Mutational analysis of a minibinder against 4-carboxymuconolactone decarboxylase

The target is bacterial 4-carboxymuconolactone decarboxylase.

Target sequence: MTEGEAMSDSNRRARGAAMLQKVYAGIVPVPPEGKSAFADLMLEQLFAEVWTREALSVRDRRLLTMGVIAALGETNTWGIQVRAALANGELTAEQAREALIHLAQYAGYPRASGLLPVTEEAIAAANDAKS

Starting binder sequence: SLRKVTRERIKEAAYRLMEDAESEELVWDAYKVYSFAANNPQASLRDLEEALRLARAFAAAGSPEETRRAVRNFSRFLEDYERRKRAR

Structure prediction before any mutation:
């Protein structure tokens, strides 16, 4: 008997950790196992079972996630997405700026404008990494 | 670069704090330290050096009271940093 797809939380968590590292280009740490039920569930469910589904690519899922983040106005989280998208080659700098332009139309300029400096900071950091 | 090296030292100290944490609250307190270094690529060397000093004080805390003080000190640093960042 395999410890099977349904029986091993540690195997599922490990898949989640690998996916988290892929999605965020190593920027976001994998919290140590067993220290936070929130983190363990997030890795086991969101990253192991949703991000891994093939119907949408990581890039497509990131763009959807960025839409939610822009609507909430979460500046630090937005910066992580842009940095990861640039590092993974999912978006160019021009495309990252275009994503913000597009999302501002739906999220509203007051909320979205706080994301502009964060976007430029992420682009600048990506350019420094190439130096 | 000195900024890159300092950033990595902050991240290493923070991850060790997560591993050593005795409560879930402390895991997330340590995560905030890591997140500062990871999420602020334009942070100045001065700010990175201060964050490292505070992270090391958190790591060196030898009692619950020292730990609470270290967490408060880092939180205060973050609040000040965010205020300065918005004023730019």
């Amino acid at each position: 008997m395999t410890e099977g797809e349904a029986m091993s939380d540690s195997n599922r968590r490990a898949r989640g950790a690998a996916m988290l590292q892929k999605v965020y280009a190593g920027i976001v740490p994998v919290p140590p196992e067993g220290k936070s039920a929130f983190a363990d569930l997030m890795l086991e469910q969101l990253f192991a079972e949703v991000w891994t589904r093939e119907a949408l690519s990581v890039r497509d899922r990131r763009l959807l996630t960025m839409g939610v983040i822009a609507a909430l106005g979460e500046t630090n989280t937005w910066g992580i997405q842009v940095r990861a998208a640039l590092a993974n080659g999912e978006l160019t700098a021009e495309q990252a700026r275009e994503a913000l332009i597009h999302l501002a139309q739906y999220a509203g300029y007051p909320r979205a404008s706080g994301l502009l400096p964060v976007t430029e900071e992420a682009i600048a950091a990506a350019n420094d990494a190439k130096s | 670069s000195l900024r890159k090296v300092t950033r990595e030292r902050i991240k290493e100290a923070a991850y060790r704090l997560m591993e050593d944490a005795e409560s879930e609250e402390l895991v997330w307190d340590a995560y905030k330290v890591y997140s500062f270094a990871a999420n602020n690529p334009q942070a100045s060397l001065r700010d990175l050096e201060e964050a490292l000093r505070l992270a090391r004080a958190f790591a060196a805390a030898g009692s619950p009271e020292e730990t609470r003080r270290a967490v408060r000190n880092f939180s205060r640093f973050l609040e000040d940093y965010e205020r300065r960042k918005r004023a730019r």

All structures and binding effects described here come from prediction rather than measurement.

1. The first candidate adds p.Glu8Arg and p.Tyr34His to the starting binder, and the model suggests that binding is essentially unaffected. Binder position 8, in helix 1, has no lasting contact with the target as either glutamate or arginine. In helix 2, His34 lies against target Pro29 as the tyrosine does, so a smaller ring seems adequate there. Binder Tyr15 loses its packing against target Val30 at no evident cost. The starting design remains the template, the best design so far and the one on which the next candidate is built.

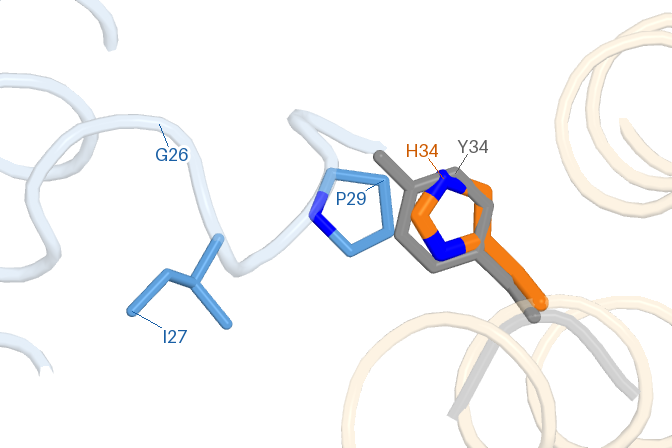
The p.Tyr34His mutation near target Gly26, Ile27 and Pro29, with the old side chain in gray, the new one in orange and target residues in blue. In every panel, a dashed line is a polar contact in that particular model; the description keeps to bonds found in a majority of the models.

2. After p.Trp28Tyr and p.Gln42Val, the binder is predicted to bind more loosely. Its Trp28, in helix 2, rests on target Ser36 and Ala39, and its loop residue Gln42 meets target Glu121. Neither smaller replacement keeps a steady contact. Binder Glu24 trades its hydrogen bond with target Ser36 for one to the Ala37 backbone, and binder Asn39 gains one to target Arg83. Lost reach is a plausible cause, although it cannot be assigned to one mutation. Both are discarded.

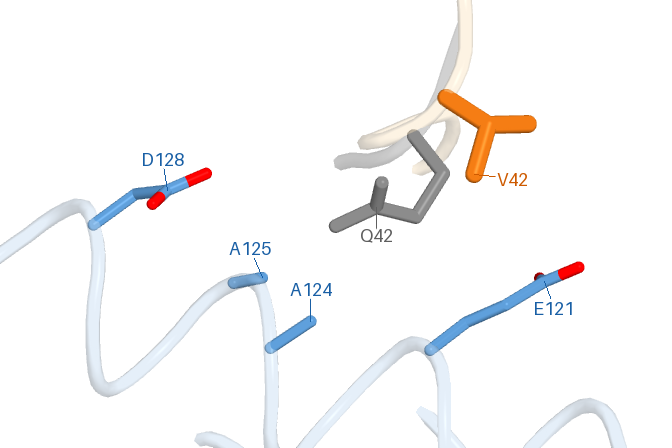
The p.Gln42Val mutation beside target Glu121, Ala124, Ala125 and Asp128.

3. By the model's reckoning, the p.Val27Phe variant is a stronger binder than the template. Valine at this helix 2 position touches only target Lys35, whereas phenylalanine extends across Pro31, Lys35 and Ser36 of the same target loop. A flat, nonpolar ring is well suited to covering a proline and the aliphatic part of a lysine, which probably accounts for the gain. The improvement comes despite the loss of a salt bridge between binder Lys85 and target Glu121. This candidate becomes the template.

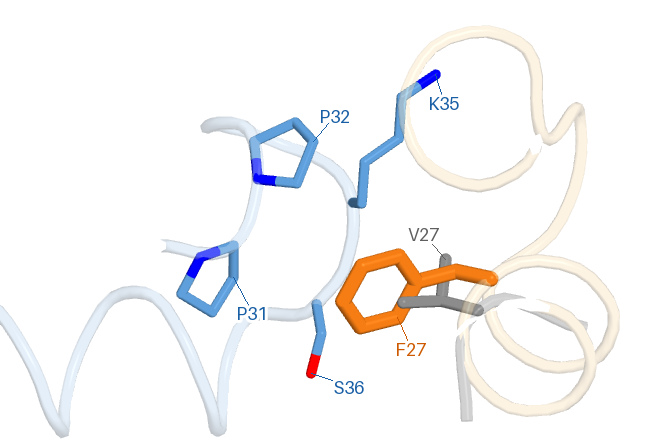
The p.Val27Phe mutation with target Pro31, Pro32, Lys35 and Ser36.

4. The next substitution modeled is p.Met18Phe, and it appears to impair binding severely. Binder Met18, in helix 1, lies against target Pro29 and Pro32, and phenylalanine keeps these while adding Pro31. The surrounding interface shifts, however. Binder Tyr15 loses its packing with target Val30 and Pro32, binder Trp28 moves from target Ser36 to Phe38, and binder Tyr34 picks up target Val28 and a hydrogen bond to the Gly26 backbone. The rigid ring may disturb a fit that flexible methionine accommodates, so that the added contacts bring no benefit. Met18 is retained.

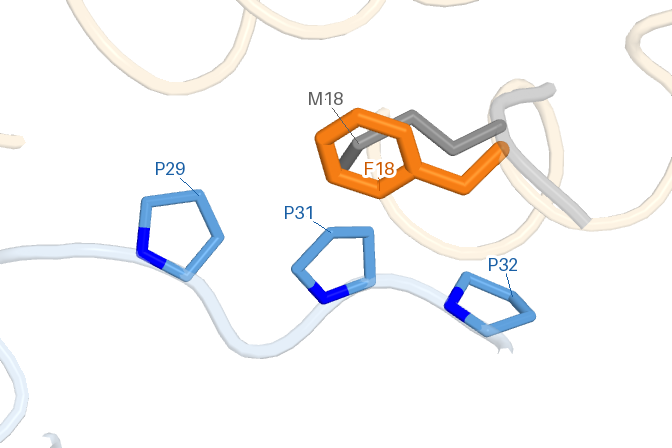
The p.Met18Phe mutation among target Pro29, Pro31 and Pro32.

5. With p.Phe27Tyr and p.Tyr31Leu, both in helix 2, the binder is expected to hold the target less tightly. Binder Tyr27 still meets target Lys35 and Ser36 but no longer Pro31. Binder Leu31 preserves the contact that tyrosine makes with target Pro29, while binder Trp28 loses target Ser36. The added hydroxyl at position 27 may pull the ring away from the proline, but the loss of the aromatic ring at position 31 could matter as well. The template is unchanged.

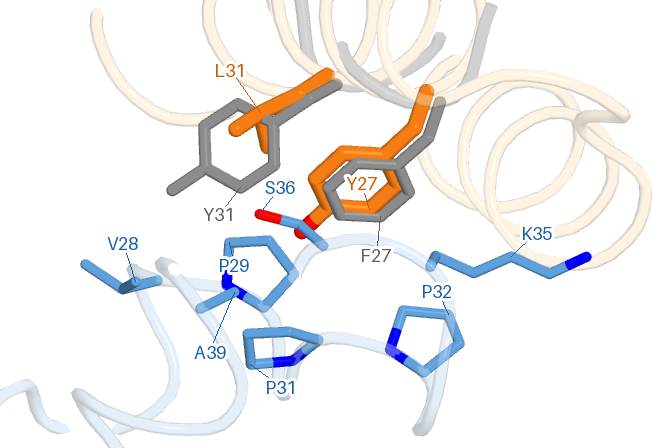
The p.Phe27Tyr and p.Tyr31Leu mutations along target Pro29, Pro31, Lys35 and Ser36.

6. The model rates the p.Met18Leu variant a much weaker binder than the template. Where binder Met18 sits against target Pro29 and Pro32, leucine leaves the complex without a reliably predicted arrangement, so no new contacts can be described. Leucine is hydrophobic and close to methionine in volume, but it is branched and shorter. Together with the phenylalanine result, this suggests that the site depends on a slender, adaptable chain and that hydrophobicity alone is insufficient. The mutation is dropped.

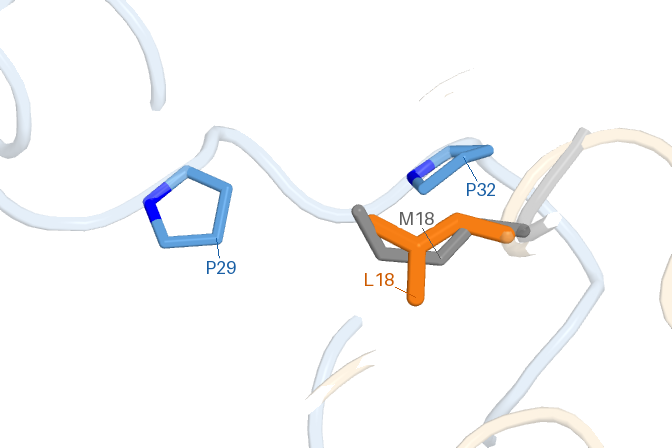
The p.Met18Leu mutation next to target Pro29 and Pro32.

7. Modeled together, p.Val5Glu and p.Tyr34Trp appear to weaken binding greatly. Binder position 5, in helix 1, makes no steady target contact before or after. Binder Trp34 spreads from target Pro29 onto Ile27 and Val28, and binder Phe27 gains target Pro32. At the same time, binder Met18 and Tyr31 both lose target Pro29, and binder Tyr15 loses its packing with target Val30. The bulky indole may displace its neighbors from the proline they share, though an effect of Glu5 on the binder itself is not excluded. Neither mutation is kept.

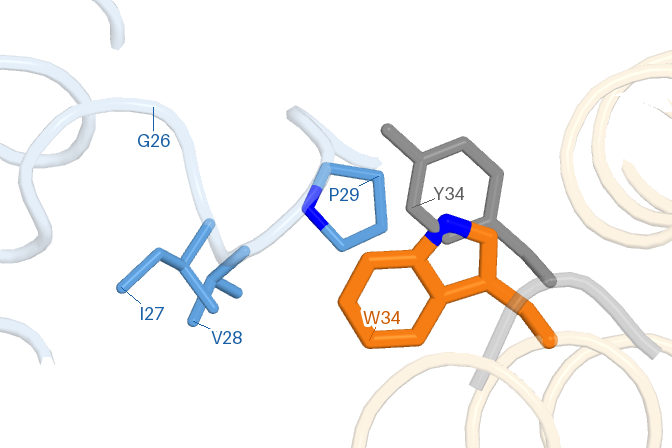
The p.Tyr34Trp mutation alongside target Gly26, Ile27, Val28 and Pro29.

8. After p.Tyr15Phe, the binder is predicted to bind far more loosely. Its Tyr15, in helix 1, nestles against target Pro29, Val30 and Pro32 and forms a hydrogen bond to the Val30 backbone. Phenylalanine retains only the contact with Pro32. Because the two side chains differ by just a hydroxyl, the hydrogen bond probably anchors the ring on this loop. Proline has no backbone amide hydrogen to donate, which makes the polar groups available in such a stretch relatively scarce. Tyr15 stays in the template.

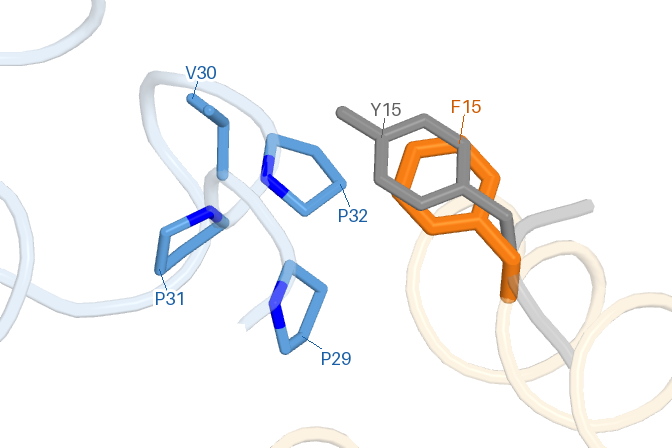
The p.Tyr15Phe mutation facing target Pro29, Val30, Pro31 and Pro32.

9. According to the model, the variant carrying p.Trp28Tyr and p.Ala38Gly binds much more weakly than the template. In the template, binder Trp28 touches target Ser36, and the backbone of binder Ala38, also in helix 2, is hydrogen bonded to target Arg83. The candidate yields no trustworthy bound structure. Glycine could in principle make the same backbone bond, but its flexibility may loosen the helix and compound the effect of a smaller ring at position 28. The two contributions are not separated, and both mutations are set aside.

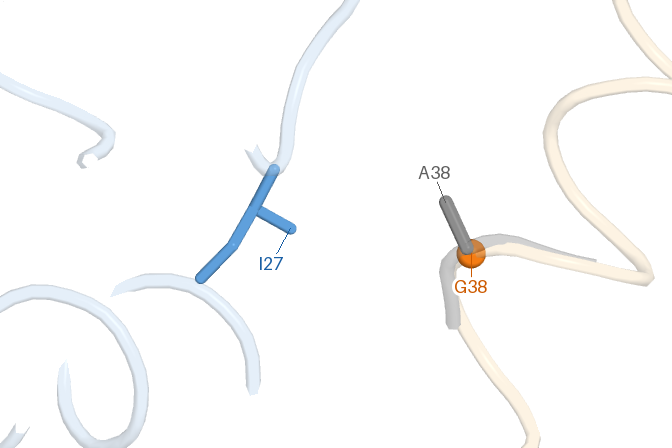
The p.Ala38Gly mutation near target Ile27.

10. This candidate combines p.Met18Phe with p.Ala21Gly, and its modeled binding is strongly impaired. The template places binder Met18 against target Pro29 and Pro32, while the backbone of Ala21, in the loop after binder helix 1, forms a hydrogen bond with target Lys35. With both replaced, the model cannot place the binder with confidence. Phe18 alone already carries a large predicted penalty, so the result says little about glycine except that it offers no rescue. The template stands.

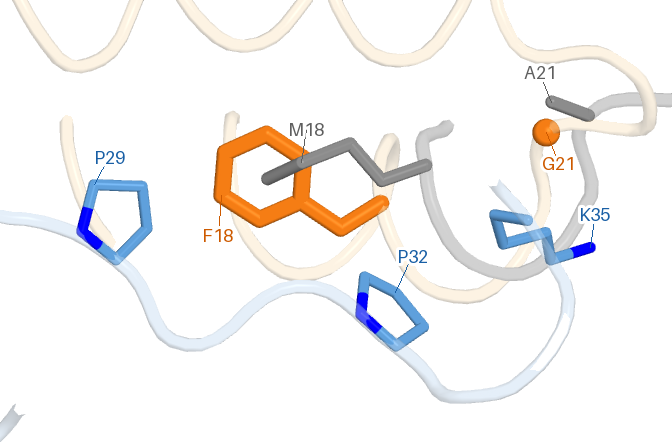
The p.Met18Phe and p.Ala21Gly mutations with target Pro29, Pro32 and Lys35.

11. Following p.Glu19Asp and p.Tyr34Phe, the binder is expected to be much more loosely bound. Binder Asp19, in helix 1, keeps both the contact with target Pro32 and the backbone hydrogen bond to target Lys35, and binder Phe34 still meets target Pro29. Only the packing between binder Tyr15 and target Val30 disappears, a loss tolerated in the first candidate. The contacts therefore do not explain the result. Aspartate's lower helix propensity or the removal of a polar group at position 34 might contribute. Neither change is carried forward.

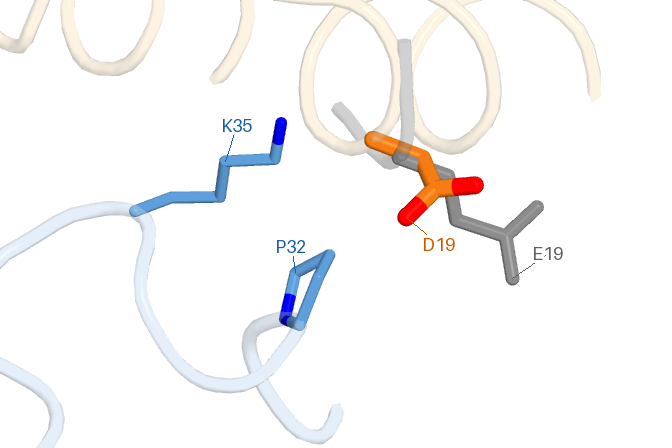
The p.Glu19Asp mutation beside target Pro32 and Lys35.

12. In the model's estimate, the p.Trp28Leu variant is a weaker binder than the template. Binder Trp28 reaches target Ser36, whereas leucine makes no persistent contact, and binder Pro41 also loses its contact with target Arg83. Tyrosine at position 28 likewise fails to engage the target in the second candidate. This single mutation thus supports the inference that the breadth of the indole is needed to span the gap to the target. Trp28 is retained.

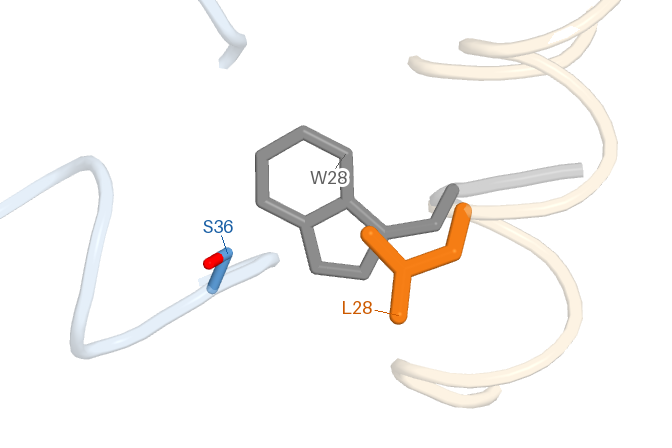
The p.Trp28Leu mutation opposite target Ser36.

13. Here the modeled change is p.Phe27Trp, and it appears to be very damaging to binding. Binder Phe27 covers target Pro31, Lys35 and Ser36, but with tryptophan no dependable binding geometry emerges. The benefit of enlarging valine to phenylalanine evidently does not extend to a fused ring system. The site probably has room for a plain phenyl ring and little more, a reading consistent with the loss of the Pro31 contact by tyrosine. Phe27 remains in place.

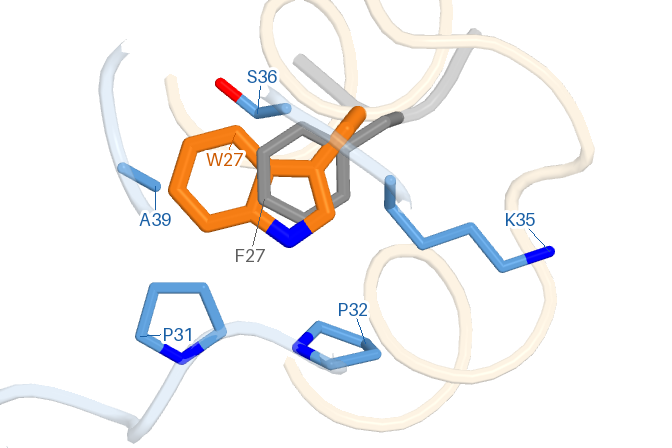
The p.Phe27Trp mutation amid target Pro31, Pro32, Lys35, Ser36 and Ala39.

14. After p.Glu24Lys and p.Pro41Val, predicted binding is far looser. Binder Glu24, in helix 2, lies against target Ser36 and forms a hydrogen bond with it, while the binder's loop residue Pro41 rests on target Arg83 and Ala125. The candidate has no well-defined position on the target. Lysine replaces a hydrogen bond acceptor with a positive charge near target Lys35, and valine removes proline's constraint on the loop. Either could be responsible, and both are rejected.

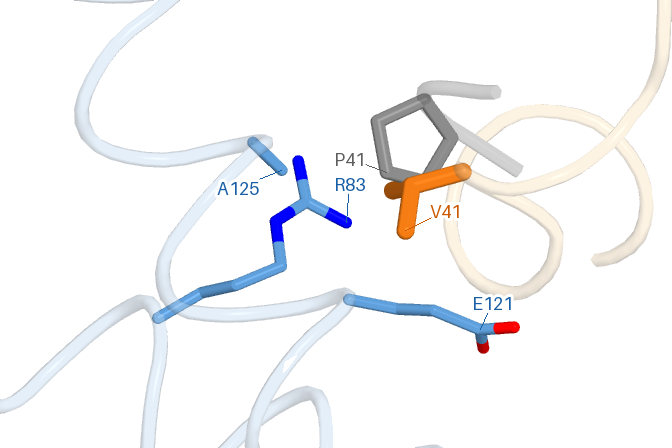
The p.Pro41Val mutation near target Arg83, Glu121 and Ala125.

15. The variant with p.Gln42Met and p.Ser44Glu is, by the model's account, a stronger binder than the template. Both positions lie in the loop after binder helix 2. Gln42 only grazes target Glu121, whereas Met42 settles against Glu121 and Ala125 on a target helix. Position 44 has no steady contact in either form. Elsewhere, binder Lys4 gains a hydrogen bond to the target Asp128 backbone and binder Lys85 regains its salt bridge with Glu121, while binder Asn39 loses target Ile80. A long, nonpolar chain plausibly suits the alanine and the aliphatic part of the glutamate, where the shorter valine makes no lasting contact. An indirect contribution from Glu44 remains possible, and the pair enters the template together.

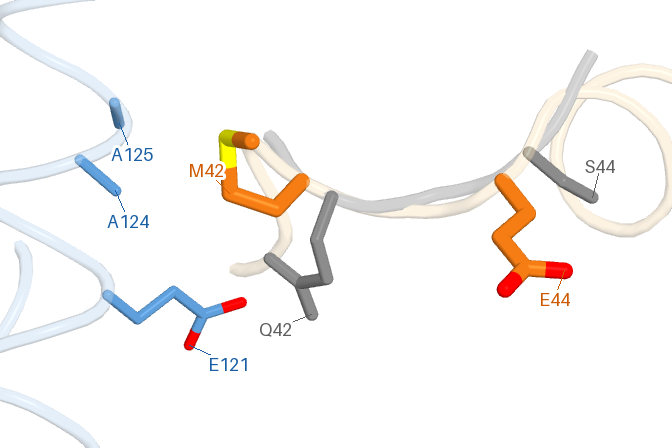
The p.Gln42Met and p.Ser44Glu mutations by target Glu121, Ala124 and Ala125.

16. When p.Ser23Thr and p.Arg72Glu are modeled, binding appears to stay about the same. Binder position 23 is in the loop before helix 2 and position 72 is in helix 4, and neither engages the target steadily before or after mutation. This probably explains why even a charge reversal passes without a clear effect. The template is kept as it is.

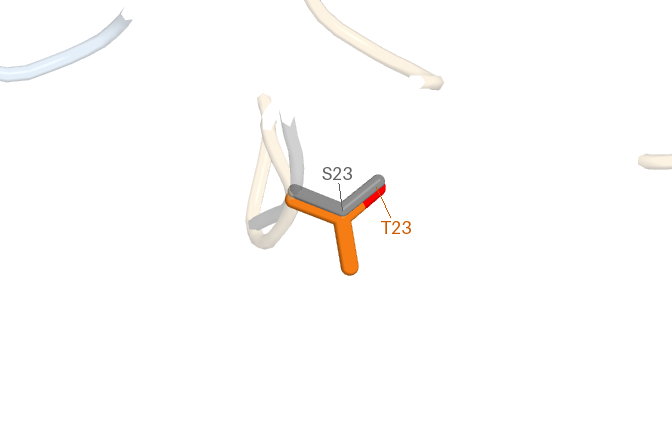
The p.Ser23Thr mutation, with no target residue close enough to be drawn.

17. With p.Tyr34His alone, the binder is predicted to bind much as before. In the current template, binder Tyr34 touches target Val28 and Pro29, and histidine keeps only Pro29. In agreement with the first candidate, a smaller polar ring seems sufficient here, and the Val28 contact appears to add little. With no gain, the template retains Tyr34.

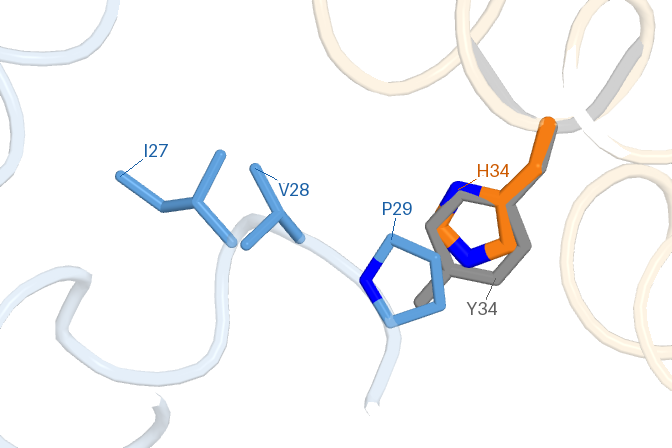
The p.Tyr34His mutation next to target Ile27, Val28 and Pro29.

The best design overall is candidate 15, which differs from the start by p.Val27Phe, p.Gln42Met and p.Ser44Glu. It is predicted to bind far better than the starting design, and its interface is modeled with confidence.

Final binder sequence: SLRKVTRERIKEAAYRLMEDAESEELFWDAYKVYSFAANNPMAELRDLEEALRLARAFAAAGSPEETRRAVRNFSRFLEDYERRKRAR

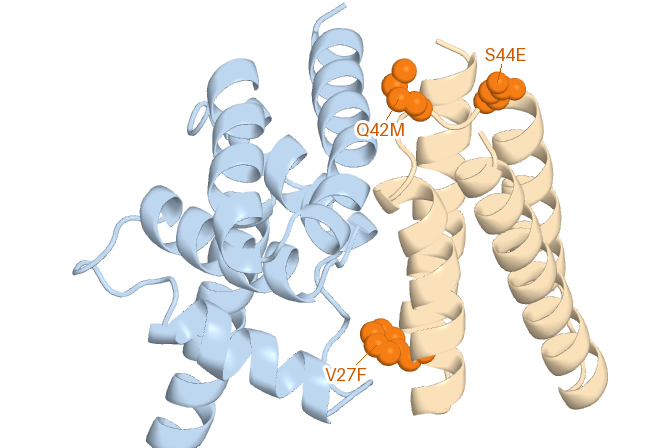
The whole final complex, with the target in pale blue, the binder in pale orange and the side chains that differ from the start as orange spheres.

The predictions favor a binder closely fitted to the target's proline-rich loop from Val28 to Ser36. On the binder, this calls for tyrosine at position 15, with its hydrogen bond to the target backbone, flexible methionine at 18, phenylalanine at 27 and tryptophan at 28. Position 34 accepts tyrosine or histidine against target Pro29, which binder Tyr31 also contacts. The backbones of binder Glu19 and Ala21 hold target Lys35, and the side chain of binder Glu24 holds target Ser36.

On the target helices, the favored design places binder Pro41 against Arg83 and Ala125 and a long, nonpolar Met42 against Glu121 and Ala125, the latter tested only together with Glu44. Binder Ala38 bonds to target Arg83 through its backbone, and binder Asn39 touches target Asn76. The binder's basic residues Arg3, Lys4 and Lys85 engage the acidic Asp128 and Glu121 of the target.

The predictions argue against removing the hydroxyl of binder Tyr15, placing leucine or phenylalanine at 18, enlarging position 27 to tryptophan, or shrinking position 28. Evidence from paired mutations also advises caution with tryptophan or phenylalanine at 34, glycine at 38, and changes to Glu19, Glu24, Tyr31 or Pro41. Added bulk is favored where it fills unused space, and disfavored where it unsettles neighbors already fitted to the target's prolines.